User: The target is an FCP1 homology domain-containing protein from Fistulifera solaris.

Target sequence: MAGKILIFLDIDGVLLPFPNPPVSTCGAIFPDATLHALSQILNAVPDALLVLSSTWRAQKNMIDDIIESFQIYGNVHDSPLARITEFYDLTDTSYHDERQYEIYRYLQNNRPRAWIALEDEDLLLERYRNYFEGRAIAVSSPVGLTNADADLAIRLLQQQLAKS

Starting antibody Fv, numbered sequentially along each chain: VH: EVQLVESGGGLVQPDGSLRLSCAVSGYSSVGSGAMNWIRQTPGKGLEWVASVFESGYIYYNPSVKGRITISRDGSKNTFYLQMNSLRAEDTAVYYCAKTVYRIGRIGTDVWGQGTLVTVSS VL: DIQLTQSPSSLSASVGDRVTITCRASKSLKLVRFNVLNWYQQKPGRAPKLLIYAADKLESGVPSRFSGSGSGTHFTLTISSLQPEDFATYYCQQALSARLTFGQGTKVEIK

Advisor: All structures and binding effects here are computed, so however believable they seem, none is a measurement.

User: What happens with heavy Tyr59Arg and Tyr101Asp?

Advisor: Predicted affinity falls sharply. In the starting template, heavy Tyr59 hydrogen-bonds to target His77 and the Val76 backbone, while heavy Tyr101 rests against target Cys26 and Val76. Trading both rings for charges probably suits this nonpolar patch poorly, but the candidate has no reliable pose to show it.

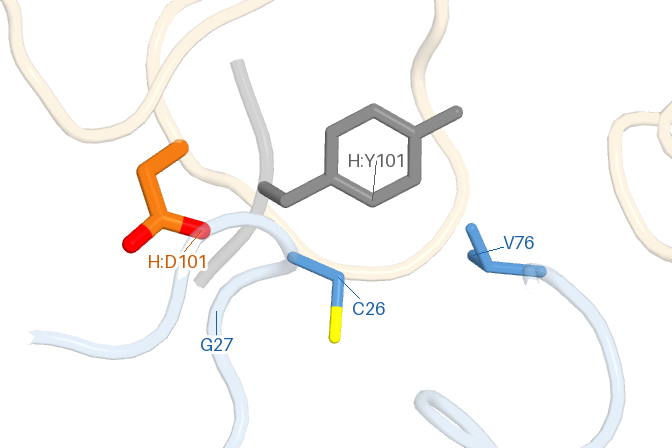
Heavy Tyr101Asp near target Cys26, Gly27 and Val76, with old side chains gray, new ones orange and target residues blue. Dashes in these pictures mark polar contacts in a single prediction; the description keeps to bonds found in a majority of the models.

User: What about heavy Val30Ile and Val100Thr?

Advisor: Predicted affinity rises, and this candidate becomes the template. Neither position touches the target steadily, before or after. Elsewhere, light Leu31 gains contact with target Ile72, and heavy Ser32 loses contact with target Cys26. The edits may adjust how the loops sit, though the contacts do not explain the gain.

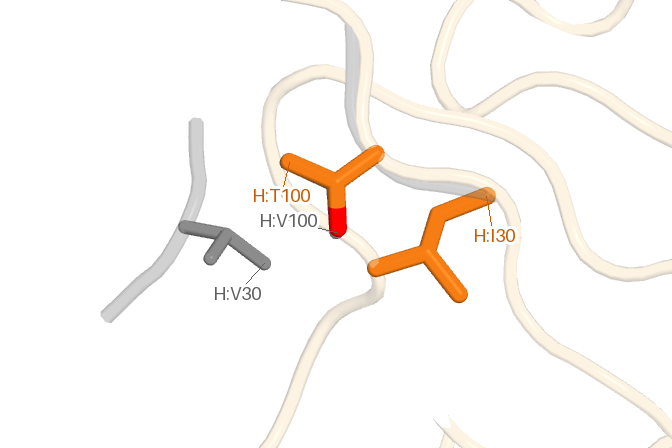
Heavy Val30Ile and Val100Thr, with no target residue near enough to draw.

User: How do light Arg33Asp and Ala98Pro fare?

Advisor: They are expected to reduce affinity greatly. Light Arg33 forms a salt bridge with target Asp65 and hydrogen-bonds to the target's Asn61 backbone and to Glu68; light Ala98 lies against target Val76. No dependable pose emerges. Aspartate would plausibly be repelled by the acidic helix, and proline could also distort light CDR3.

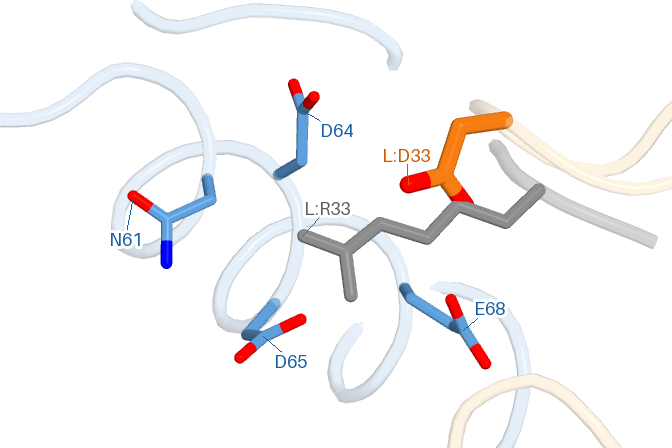
Light Arg33Asp beside target Asn61, Asp64, Asp65 and Glu68.

User: And light Leu31Phe with Val32Phe?

Advisor: Predicted affinity drops steeply. Light Leu31 fits against target Glu68, Gln71 and Ile72. Light Val32 touches target Asp64, Ile67 and Glu68, and its backbone hydrogen-bonds to Glu68. Two rings may be too bulky this close to the helix, although their placement is uncertain.

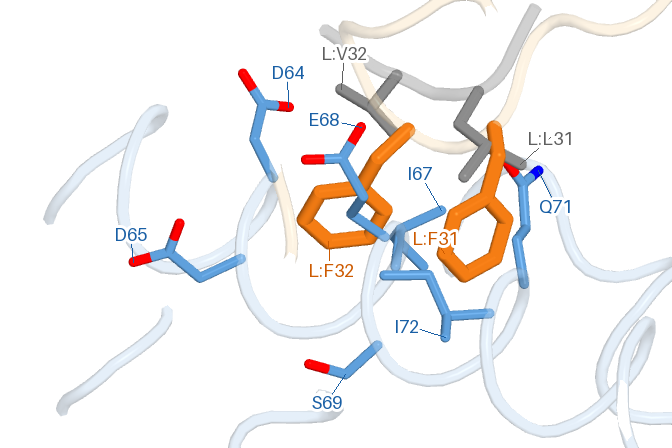
Light Leu31Phe and Val32Phe along the target stretch from Asp64 to Ile72.

User: What do heavy Arg102Gln and light Leu31Ser do?

Advisor: The pair is expected to reduce affinity. Heavy Arg102 only grazes target Gly27, and glutamine has no lasting contact. Light Ser31 hydrogen-bonds to target Glu68 but gives up leucine's packing, while light Val32 loses its backbone bond to Glu68. Heavy Tyr59 shifts its bonding from target His77 to the Asn75 and Asp78 backbones. The new bonds apparently do not repay the losses.

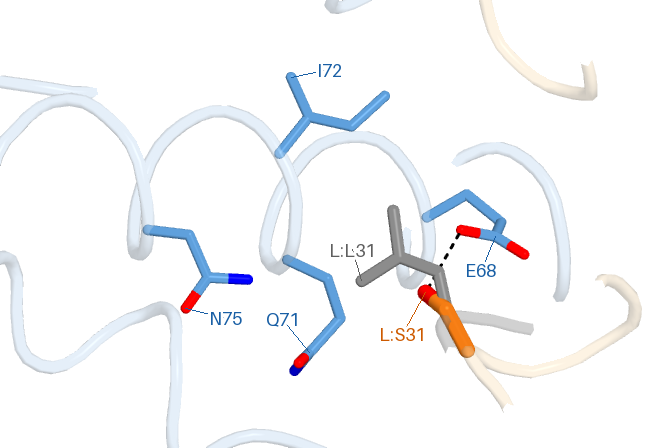
Light Leu31Ser with target Glu68, Gln71, Ile72 and Asn75.

User: What follows from heavy Tyr101Val and light Leu31Asn?

Advisor: A large fall in predicted affinity follows, with no trustworthy pose. Valine may be too short to span target Cys26 and Val76 as tyrosine does, and asparagine puts a polar group where leucine meets target Ile72. Either edit could be responsible.

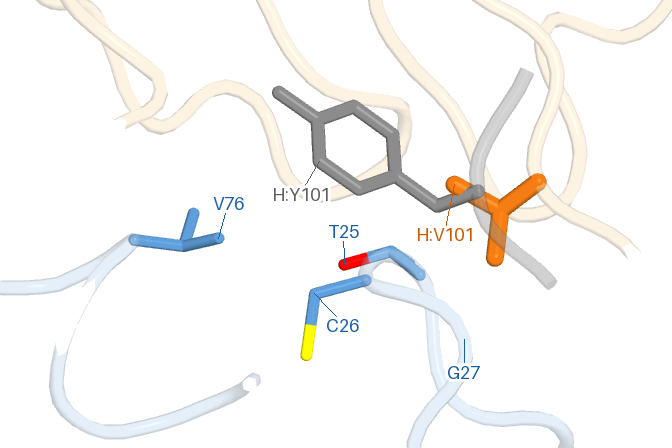
Heavy Tyr101Val near target Thr25, Cys26, Gly27 and Val76.

User: How about heavy Arg102Thr and light Ala98Met?

Advisor: Predicted affinity falls a long way, and the binding pose is unresolved. Heavy Arg102 hardly meets the target, so its contacts explain little. Methionine might crowd target Val76 where the small light Ala98 fits, but a change in heavy CDR3 shape is also possible.

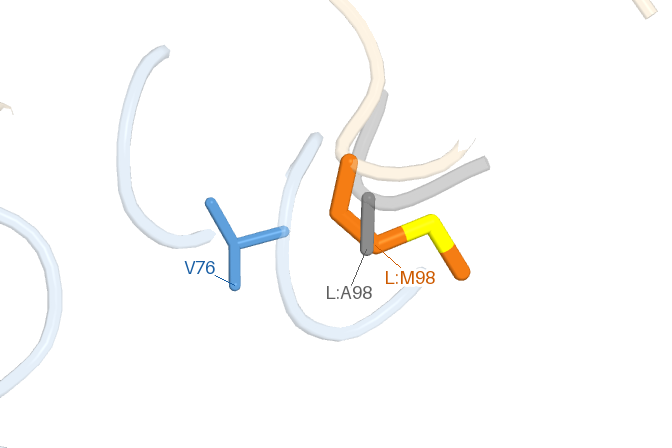
Light Ala98Met next to target Val76.

User: What is the result of heavy Tyr59Phe and light Arg33Lys?

Advisor: These edits are expected to reduce affinity substantially. Lacking the hydroxyl, heavy Phe59 loses the hydrogen bond to target His77 and leans on Val76 instead. Light Lys33 keeps the salt bridge to target Asp65 but not the bond to the Asn61 backbone. Heavy Ser55 and light Val32 also lose their bonds to target Thr25 and Glu68, respectively. Keeping a ring and a positive charge seems insufficient without the original hydrogen-bonding groups.

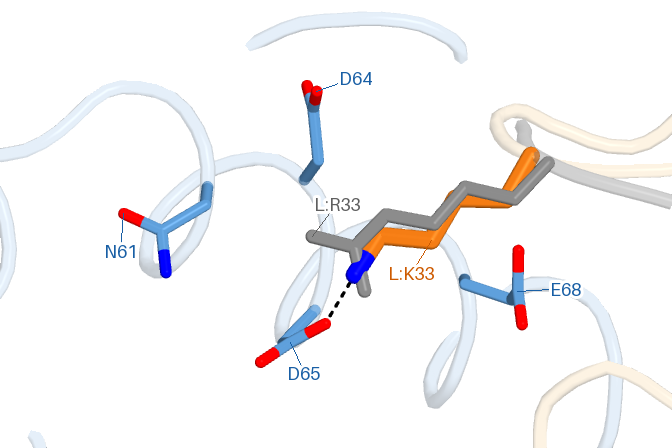
Light Arg33Lys among target Asn61, Asp64, Asp65 and Glu68.

User: What about heavy Tyr101Met with Ile103Ser?

Advisor: Predicted affinity falls heavily, and the candidate cannot be placed with confidence. Methionine is hydrophobic but lacks the flat face that tyrosine offers target Cys26 and Val76. Heavy Ile103 brushes several target residues, including Ile29, Glu68 and Ile72, so serine may leave a gap there.

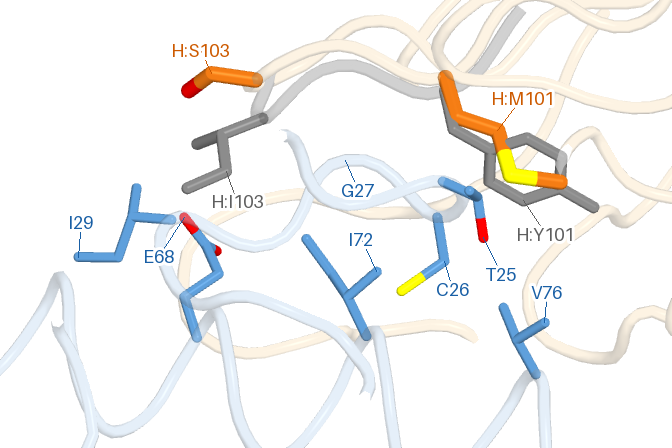
Heavy Ile103Ser and Tyr101Met with target residues including Cys26, Ile29, Glu68, Ile72 and Val76.

User: And heavy Ile106Gly with light Leu96Ile?

Advisor: A marked loss of affinity is predicted. Glycine removes the side chain that covers target Ile72, whereas light Ile96 still meets target Asn75 as leucine does. Heavy Tyr101 also leaves target Val76, and light Leu31 and Val32 lose contacts with target Glu68. The missing hydrophobic side chain is the likelier cause, though it is not tested alone.

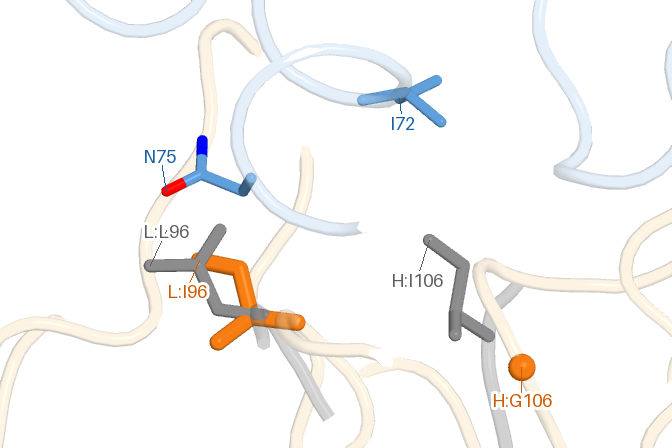
Light Leu96Ile and heavy Ile106Gly near target Ile72 and Asn75.

User: How do heavy Tyr57Leu and light Lys27Gly compare?

Advisor: Predicted affinity stays about level, and the template is unchanged. Leucine takes over tyrosine's packing against target His77, suggesting that heavy position 57 does not need a ring. Glycine removes only a faint contact with target Asn75. Heavy Ser55 and Tyr59 lose their hydrogen bonds to target Thr25 and His77 at no evident net cost.

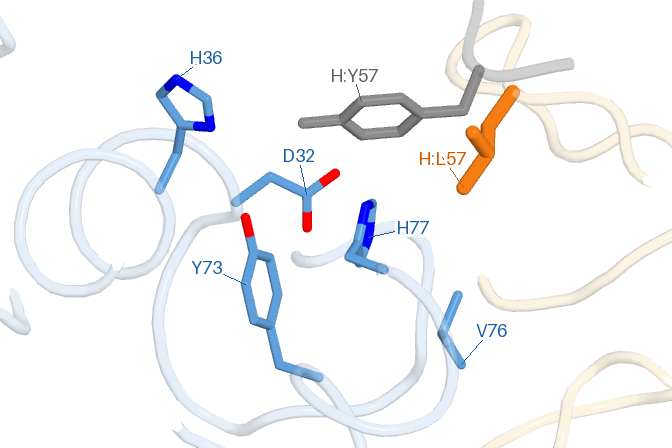
Heavy Tyr57Leu with target Asp32, His36, Tyr73, Val76 and His77.

User: What happens with heavy Ser55Gly and Tyr101Val?

Advisor: Affinity is expected to fall considerably, with no convincing pose. Glycine cannot reproduce the side-chain contact of heavy Ser55, which hydrogen-bonds to target Thr25. Tyr101Val has now fared badly with two different partners, which points toward the lost ring over target Cys26 and Val76.

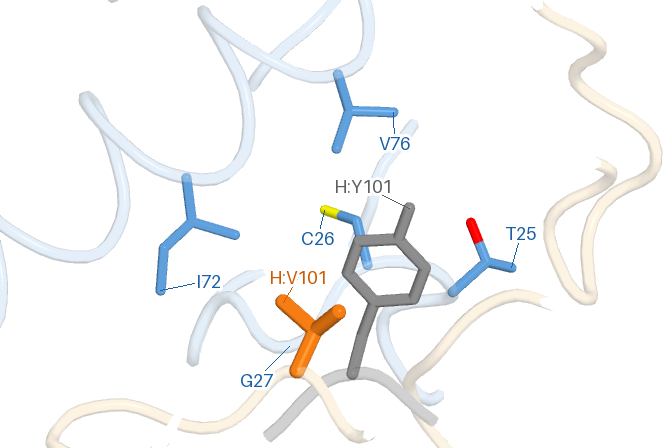
Heavy Tyr101Val facing target Thr25, Cys26, Gly27, Ile72 and Val76.

User: And heavy Tyr59Gly with Tyr101Gly?

Advisor: Predicted affinity plunges, and no stable placement is found. The edits strip away the side chains that engage target His77, Cys26 and Val76. Glycine adds no charge or bulk, so lost contact or looser loops are the probable explanation.

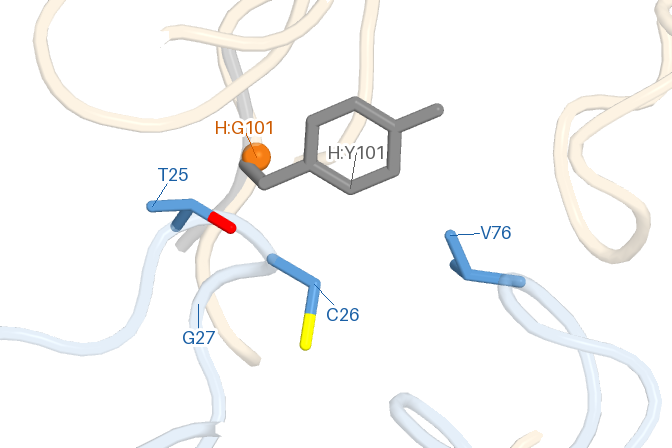
Heavy Tyr101Gly near target Thr25, Cys26, Gly27 and Val76.

User: What do heavy Tyr57Phe and light Ser97Lys give?

Advisor: They are expected to enhance affinity, and the candidate becomes the template. Heavy Phe57 keeps the packing on target His77. Light Ser97 only skims target Asn75, but the longer, positive lysine reaches target Asp78 and forms a salt bridge. Heavy Ser55 also gains a hydrogen bond to target Asp32, and heavy Phe53 picks up target Cys26. The salt bridge is an appealing explanation, but the two edits cannot be credited separately.

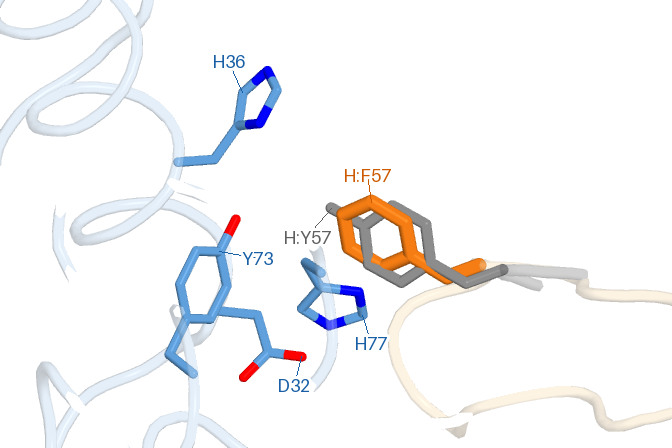
Heavy Tyr57Phe beside target Asp32, His36, Tyr73 and His77.

User: What about heavy Ser32Leu and light Ala98Trp?

Advisor: Predicted affinity falls far below the template's. Heavy Ser32 lightly touches target Val23 to Thr25, while leucine makes no steady contact. Light Trp98 packs against target Val76 and hydrogen-bonds to Asp78, but light Lys97 swaps its Asp78 salt bridge for a bond to target Asn75. Light Val32 and Arg33 lose their backbone bonds to target Glu68. The large ring may gain its contacts by displacing more useful ones.

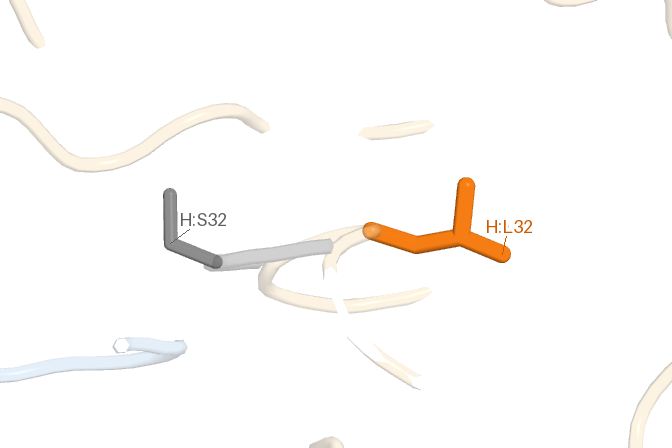
Heavy Ser32Leu, with no target residue within drawing range.

User: How do heavy Phe53Leu and Tyr59Asn fare?

Advisor: Predicted affinity falls. Heavy Phe53 lies against target Cys26, Val76 and His77, whereas leucine only grazes that area. Asparagine can hydrogen-bond but seems too short to reach target His77 as tyrosine does. Heavy Ser55 also loses target Asp32, consistent with a looser fit of heavy CDR2.

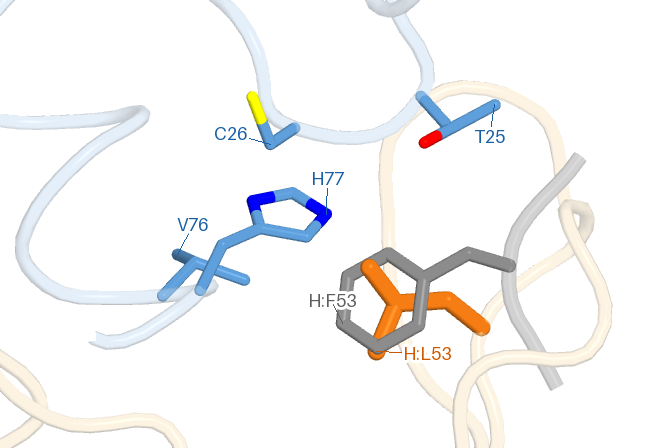
Heavy Phe53Leu with target Thr25, Cys26, Val76 and His77.

User: And heavy Phe53Thr with light Phe34Val?

Advisor: Together they are expected to reduce affinity severely, leaving no credible pose. Heavy Phe53 covers target Cys26, Val76 and His77, and light Phe34 covers target Glu68 and Ile72. The small, branched replacements probably fill neither space.

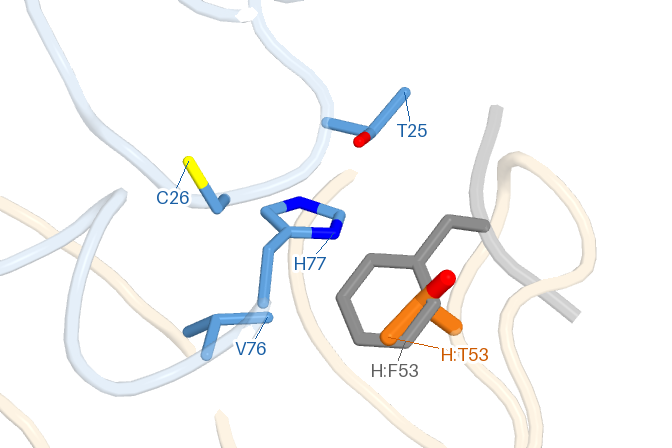
Heavy Phe53Thr near target Thr25, Cys26, Val76 and His77.

User: Which design is best overall?

Advisor: It is the template carrying heavy Val30Ile, Val100Thr and Tyr57Phe with light Ser97Lys. Its predicted affinity is far above the start's, and its interface is modelled with confidence.

Final sequence: VH: EVQLVESGGGLVQPDGSLRLSCAVSGYSSIGSGAMNWIRQTPGKGLEWVASVFESGFIYYNPSVKGRITISRDGSKNTFYLQMNSLRAEDTAVYYCAKTTYRIGRIGTDVWGQGTLVTVSS VL: DIQLTQSPSSLSASVGDRVTITCRASKSLKLVRFNVLNWYQQKPGRAPKLLIYAADKLESGVPSRFSGSGSGTHFTLTISSLQPEDFATYYCQQALKARLTFGQGTKVEIK

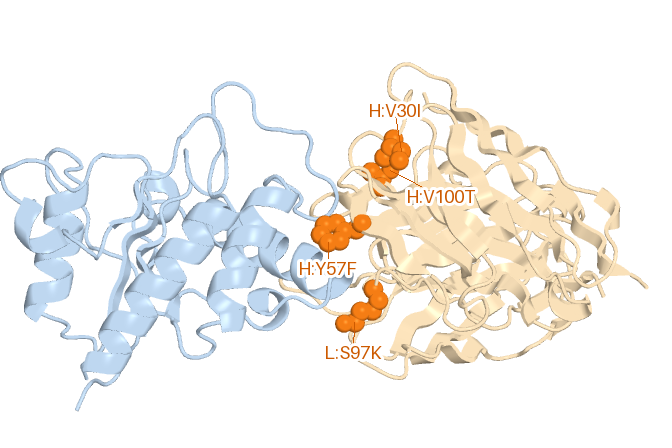
The final complex, with the target pale blue, the binder pale orange and side chains that differ from the start as orange spheres.

User: What does this target want from a binder?

Advisor: Because the edits come in pairs, each position's role is an inference. The predictions favor aromatic cover over target Cys26, Val76 and His77, supplied by heavy Phe53, Tyr101 and Tyr59, with the last keeping its hydroxyl. Heavy position 57 appears more tolerant, accepting tyrosine, phenylalanine or leucine. Around target Ile72, they favor the hydrophobic side chains of heavy Ile106 and light Leu31 and Phe34, with heavy Ile103 nearby.

The target's acidic residues call for complementary partners: light Arg33 for Asp65 and Glu68, light Lys97 for Asp78, and heavy Ser55 for Asp32. The backbones of light Val32 and Arg33 should stay within bonding reach of target Glu68.

The predictions disfavor shrinking the central rings, placing a negative charge at light position 33, adding bulk at light positions 31 and 32 together, or replacing the small light Ala98. A new contact is unlikely to help if it displaces those already holding the interface together.